The target was UPF0102 protein C4562_06755 from an Actinomycetota bacterium.

Target sequence: MINKELGKQGEAMACLLLKRQGFSILCRNYANRIGEIDVIAKKGNTLVFCEVKTRNNTNYGQPFEAVSSHKQKTINRLALMFLQRHPELLDYEIRFDVVSILFNGKKHNIFHIENAF

Starting nanobody, numbered sequentially along the chain: DVQLVESGGGLVNPGGSLRLSCAASGRTFSDLSMGWFRQAPGKEREFVVAIDRDGNTFDAVSLEGRFTISRDNAKNTVYLQINSLRPEDTAVYYCASNRRRHPVLGAIPGALDYWGQGTLVTVSS

Predicted structure:
Amino acid sequence: MINKELGKQGEAMACLLLKRQGFSILCRNYANRIGEIDVIAKKGNTLVFCEVKTRNNTNYGQPFEAVSSHKQKTINRLALMFLQRHPELLDYEIRFDVVSILFNGKKHNIFHIENAF
Amino acid sequence: DVQLVESGGGLVNPGGSLRLSCAASGRTFSDLSMGWFRQAPGKEREFVVAIDRDGNTFDAVSLEGRFTISRDNAKNTVYLQINSLRPEDTAVYYCASNRRRHPVLGAIPGALDYWGQGTLVTVSS
């Protein structure tokens, strides 16, 4: 399976996880020339900007890797751009989450880290 | 119910440095996210930098790190350190705040609940 297809599968799984938790998905792959936010979702008065990480590793441990400080800054800037076009969301509590998915053949493990950054 | 008072403005030479202060009173300061905006004559108010209650910061990319925010919860004060001052930094600088909000929201004037009256910084040409 090509890594690009694995990333798409992981993103779809992250969206399903968020929906099961009661979130509504507002946007997928919110992108411009500076970068991309994988998923934007809301539930109640909480707005989440979510980074989705996928790995396909049968012999490797499963450490949770932090989002780099550069990537965090990029996501923060993209979140600002999104919020500027959505004044109806300015009263929401905002949160930056990570969903990590480790594929091992036909099995997978999903890890959802709230307030990752 | 929160009052913000800026101080430290004045006339400075190009290339100089200046520290602005914003004293907060009223509500519990430690729950506030704080930020700085500026408004040059004839221009719209622009975001400079914000800090949340935990010390995480968010700054305007166009200012290229010349502006540093810090906070002292014991003194209910935030500071703005301005380095390498240029004539285009001449503006009224405003302190602003919202309650318990991520610093990204501090960059959006409509998300801010409290504003100070401003302090003038003039950089001689």

All structures and effects on binding described here were computed, not measured.

## Variant 1: R101Y

R101Y, in the nanobody's CDR3, was predicted to be very damaging. R101 had no steady contact with the target, yet with tyrosine there the complex could not be modelled reliably. The contacts did not explain this, and the starting design remained the reference.

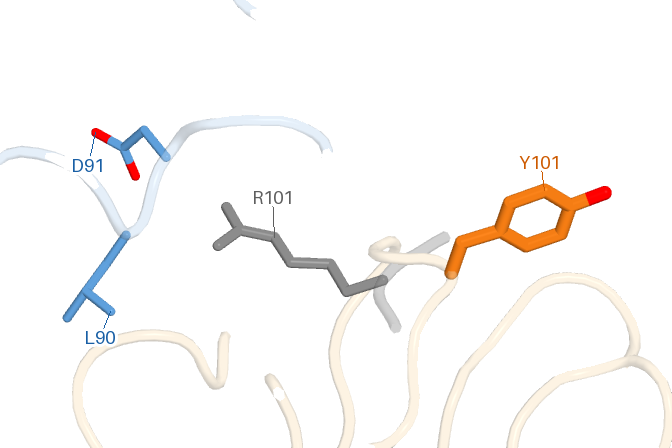
R101Y near target L90 and D91, with the old side chain gray, the new one orange and target residues blue. Only one of the repeated predictions is pictured each time, with dashes for its possible hydrogen bonds; the description keeps to bonds found in a majority of the models.

## Variant 2: D31E/F58I

D31E/F58I was predicted to bind more tightly and became the reference. CDR1 position 31 made no steady contact before or after. In CDR2, I58 lay against the target's helical N76, R77 and L80, as phenylalanine had.

The gains came elsewhere: binder D59 formed a salt bridge with target R77, binder R100 hydrogen-bonded to the backbone of target Y92, and binder V104 reached target I94. The smaller side chain at 58 may have let the nanobody settle differently, but neither edit was tested alone.

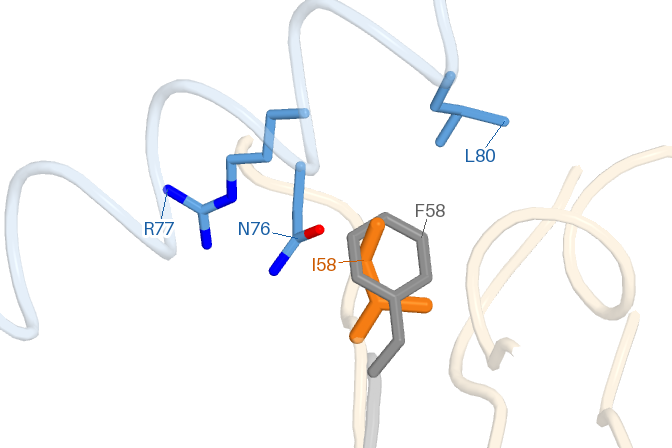
F58I beside target N76, R77 and L80.

## Variant 3: V104I/I108N

The CDR3 pair V104I/I108N was predicted to be very harmful and was dropped. V104 had rested on target N76, L80 and I94, and I108 on target L80, L83 and L90. Afterwards no dependable binding mode emerged. A polar asparagine among leucines was a plausible cause, though extra bulk at 104 could also have mattered.

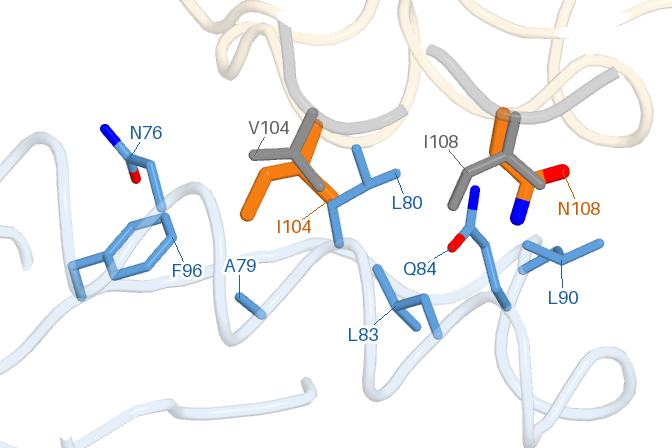
V104I/I108N with target N76, A79, L80, L83, Q84, L90 and F96.

## Variant 4: A111L

A111L, also in CDR3, was predicted to be advantageous and was carried forward. Alanine had only grazed target L90, whereas leucine packed against it. The longer side chain probably closed a gap and buried more hydrophobic surface.

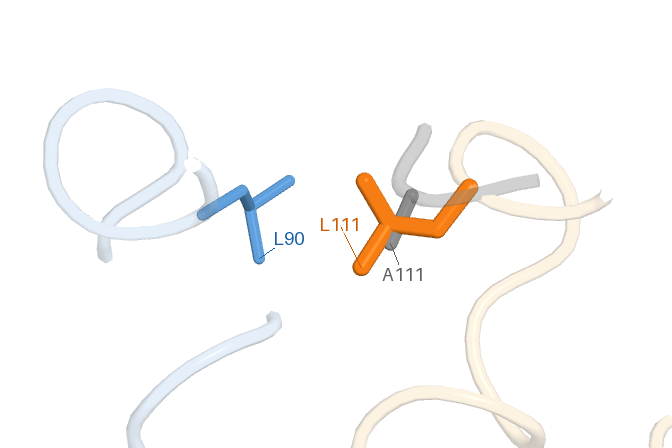
A111L next to target L90.

## Variant 5: R53W/L111A

R53W/L111A was predicted to bind much more weakly, so the reference stood. Neither arginine nor tryptophan at CDR2 position 53 engaged the target steadily, and alanine at 111 again only brushed L90. Binder R100 lost its hydrogen bond to target Y92 and its salt bridge with target E93, while binder V104 traded target I94 for A79. Undoing the previous gain likely contributed, but the share due to R53W was unknown.

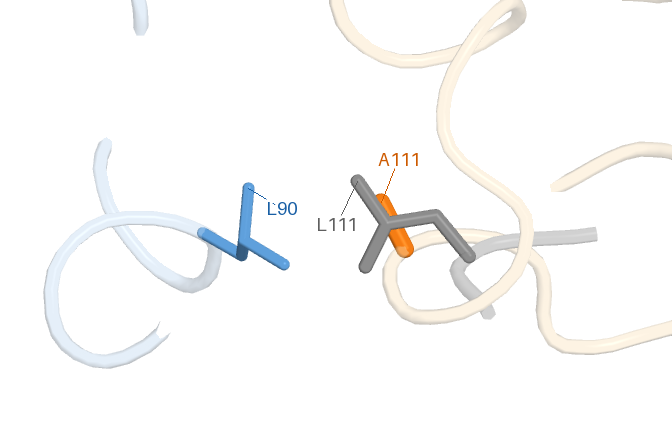
L111A next to target L90.

## Variant 6: L111P

L111P alone was predicted to be strongly damaging and was not kept. Proline lost the packing against target L90. Binder R100 also lost its hydrogen bonds to the backbone of target L90 and Y92 and its salt bridge with E93, although binder V104 picked up target A79. Proline is short and restricts the backbone, so it may have both removed a hydrophobic contact and displaced the loop.

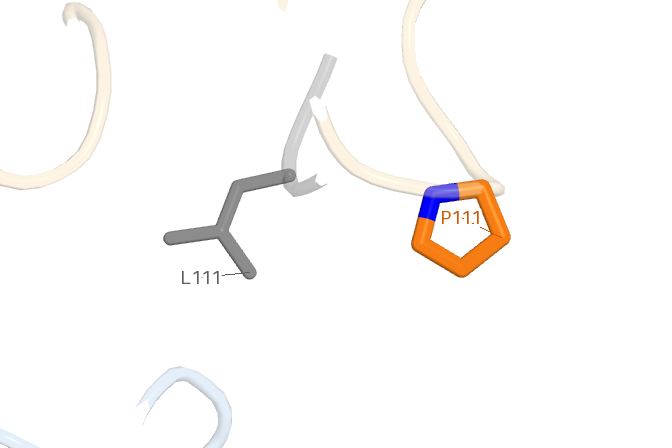
L111P, with the old binder laid onto the new pose and no target residue close enough to draw.

## Variant 7: N56K/I58L

The CDR2 edits N56K/I58L were predicted to be helpful, giving a new reference. N56 had made no steady contact, but lysine reached F117 at the target's C-terminus. Its long aliphatic stem can lie against an aromatic ring.

Meanwhile, L58 touched target N76, R77 and L80 more lightly than isoleucine had, and the binder's framework F47 lost its contact with L80. The new F117 contact may have outweighed these losses, though the edits were not separated.

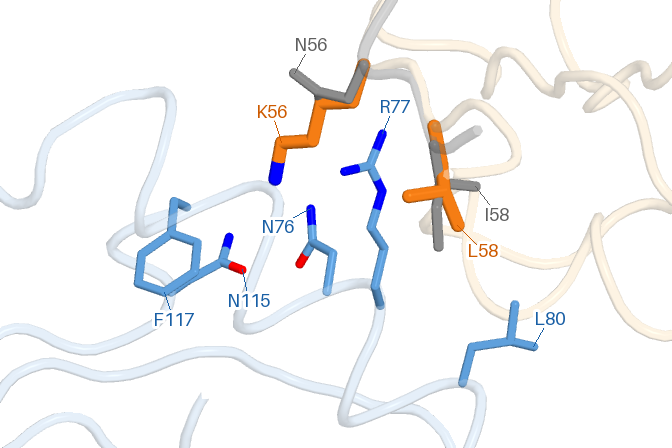
N56K/I58L with target N76, R77, L80, N115 and F117.

## Variant 8: L58R/L105Q

L58R/L105Q was predicted to be highly damaging and was discarded. L58 had skimmed target N76, R77 and L80, and CDR3 L105 had packed against strand residue I94. The variant could not be placed on the target with confidence. Arginine might have been repelled by target R77, and glutamine would be a poor partner for I94. Either could have been responsible.

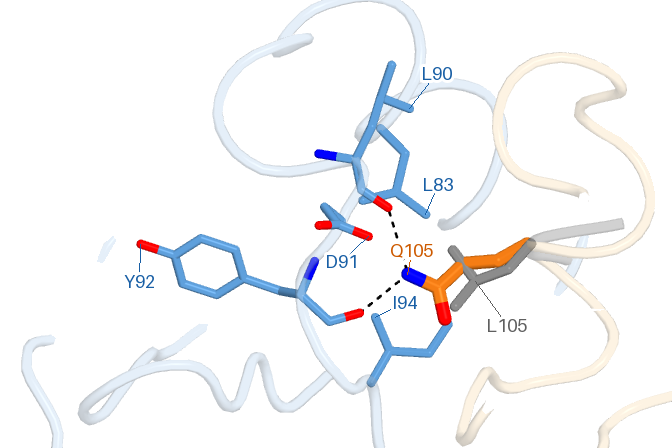
L105Q with target L83, L90, D91, Y92 and I94.

## Variant 9: L105I/L111Y

With L105I/L111Y, the nanobody was predicted to bind far more weakly, and the reference was unchanged. The leucines had contacted target I94 and L90, respectively, and their replacement left the binding mode uncertain. Isoleucine is still hydrophobic but branches nearer the backbone, while tyrosine is larger and flat, so shape may have been the problem at either site.

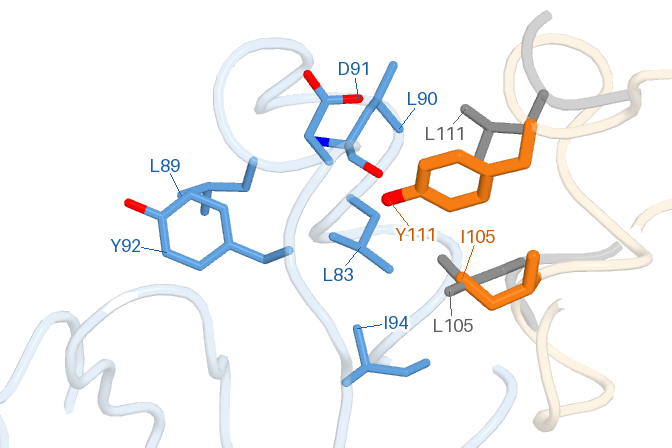
L105I/L111Y with target L83, L89, L90, D91, Y92 and I94.

## Variant 10: D59Y/A107M

D59Y/A107M was predicted to be severely harmful and was set aside. CDR2 D59 had held target R77 through a salt bridge and a backbone hydrogen bond, and CDR3 A107 had sat against target L80. No reliable complex remained. Tyrosine removed the charge that complemented R77, and methionine may have crowded a spot that alanine already filled.

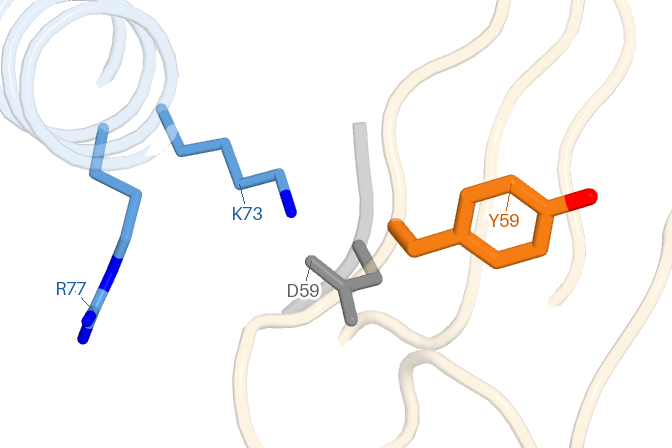
D59Y near target K73 and R77.

## Variant 11: R101Q/L111Y

R101Q/L111Y was predicted to be very damaging and was not adopted. R101 had lightly touched target E93, while glutamine made no steady contact. Y111 kept the packing on target L90, added packing on D91, and hydrogen-bonded to the backbone of L90, D91 and Y92.

These richer contacts did not account for the result. Losing R101 was a reasonable suspect given variant 1, but tyrosine at 111 had also appeared in variant 9.

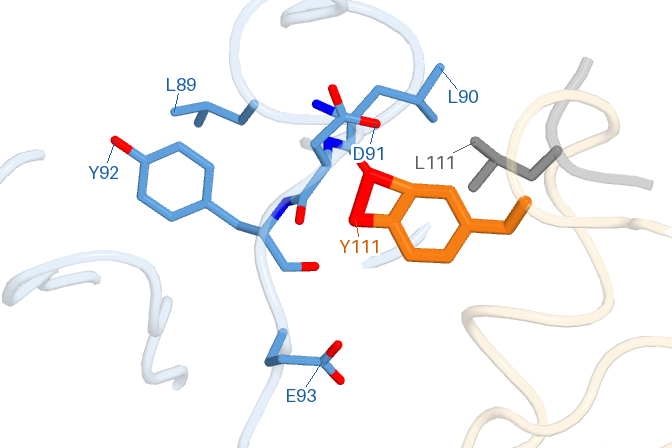
L111Y with target L89, L90, D91, Y92 and E93.

## Variant 12: L58N/R101L

L58N/R101L was predicted to bind much more weakly than the reference, which was retained. N58 kept only a faint contact with target N76, and L101 lost arginine's light touch on E93. Binder D59 let go of target R77 entirely, and binder R100 lost its hydrogen bond to the L90 backbone.

A hydrophobic residue at 58 may have helped position D59. Arginine at 101 may have supported the loop or complemented the nearby acidic target residues. The pair could not distinguish these possibilities.

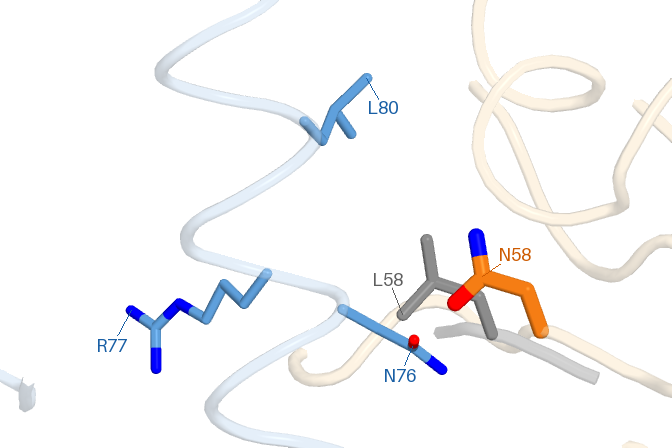
L58N beside target N76, R77 and L80.

## Variant 13: I108T

The single edit I108T was predicted to be strongly harmful and was dropped. Isoleucine had packed against target L80 and L90, and threonine hardly reached either. Together with the asparagine in variant 3, this suggested that the site needed a sizeable nonpolar side chain.

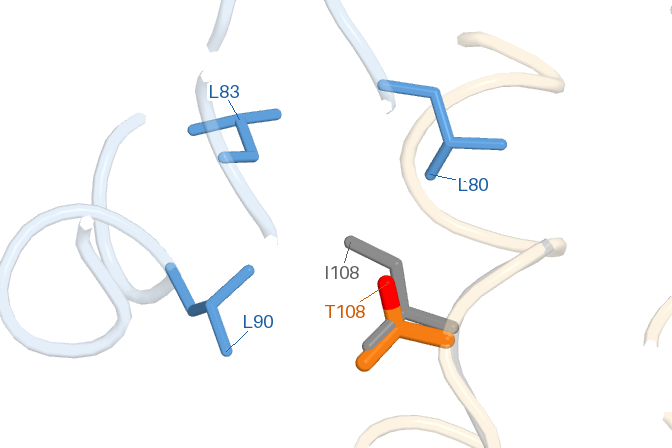
I108T with target L80, L83 and L90.

## Variant 14: L58Q/D59A

For L58Q/D59A, the predicted effect was very damaging, and neither edit was kept. L58 had lightly contacted target N76, R77 and L80, and D59 had paired with R77. The variant had no well-defined placement. As in variant 10, losing the salt bridge was a likely factor, but the polar residue at 58 could have contributed too.

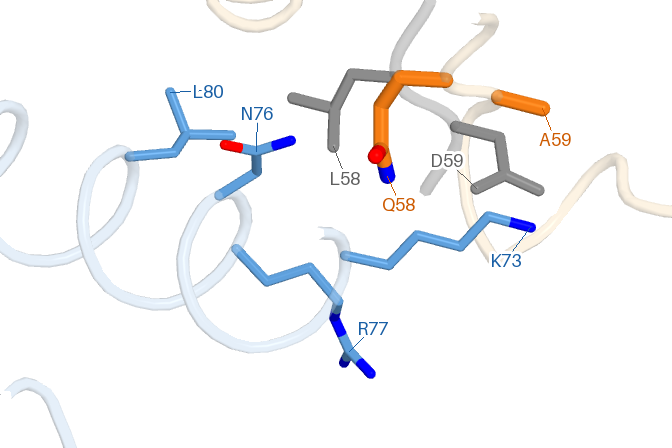
L58Q/D59A with target K73, N76, R77 and L80.

## Variant 15: V104L

V104L was predicted to bind far more weakly, leaving the reference in place. Valine had contacted target N76, L80, I94 and F96. Leucine kept L80, I94 and F96, lost N76, and reached A79 and L83, while binder D59 lost its backbone hydrogen bond to target R77. The larger side chain may have nudged the partners out of register, which would also fit the isoleucine in variant 3.

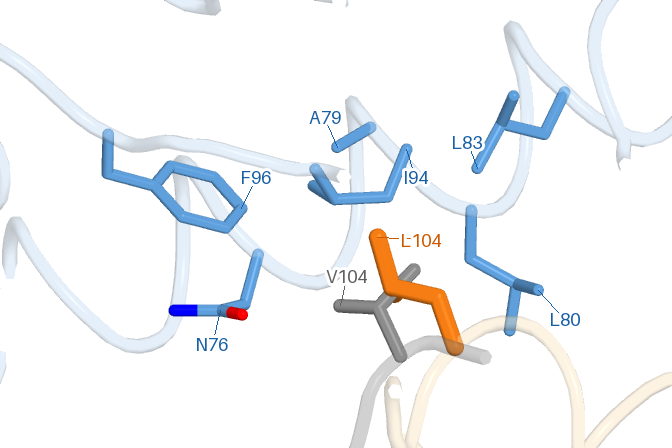
V104L with target N76, A79, L80, L83, I94 and F96.

## The final design and the target's preferences

Variant 7 was the best overall. It carried D31E/N56K/F58L/A111L relative to the start and was predicted to bind much more tightly, with a confidently modelled interface.

Final sequence: DVQLVESGGGLVNPGGSLRLSCAASGRTFSELSMGWFRQAPGKEREFVVAIDRDGKTLDAVSLEGRFTISRDNAKNTVYLQINSLRPEDTAVYYCASNRRRHPVLGAIPGLLDYWGQGTLVTVSS

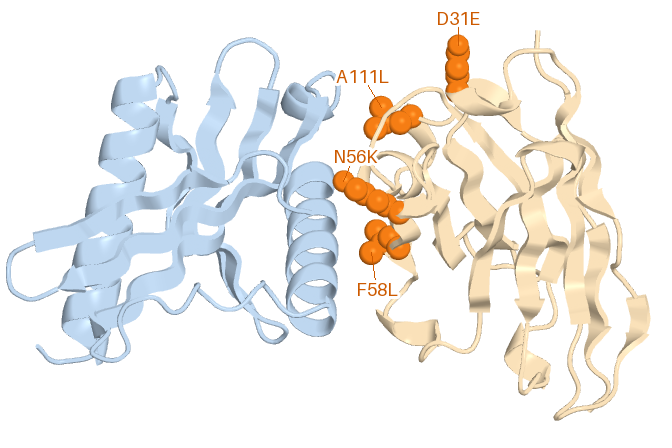
The final complex, with the target pale blue, the binder pale orange and side chains that differ from the start as orange spheres.

The predictions favored a close hydrophobic fit between CDR3 and the target's helical L80 and L90 and strand residues I94 and F96. On the binder, that meant a compact valine at 104, isoleucine at 108 and leucine at 111, each supported by single edits. L105 and A107 were changed only in pairs, and H102, against I94 and F96, was never varied.

Around this core, the favored design had an acidic D59 facing target R77, with framework V61 packed against the same arginine. Binder R100 engaged target E93 and the backbone of L90 and Y92, and binder K56 reached target F117. Position 58 appeared to suit a hydrophobic residue, although it was never edited alone.

The predictions argued against extra bulk at 104, smaller polar residues at 108 and proline at 111. On less direct evidence, they also disfavored tyrosine at 111, polar or charged residues at 58 and loss of the acid at 59. They favored keeping R101 as well: it hardly touched the target, yet every variant that replaced it fared much worse.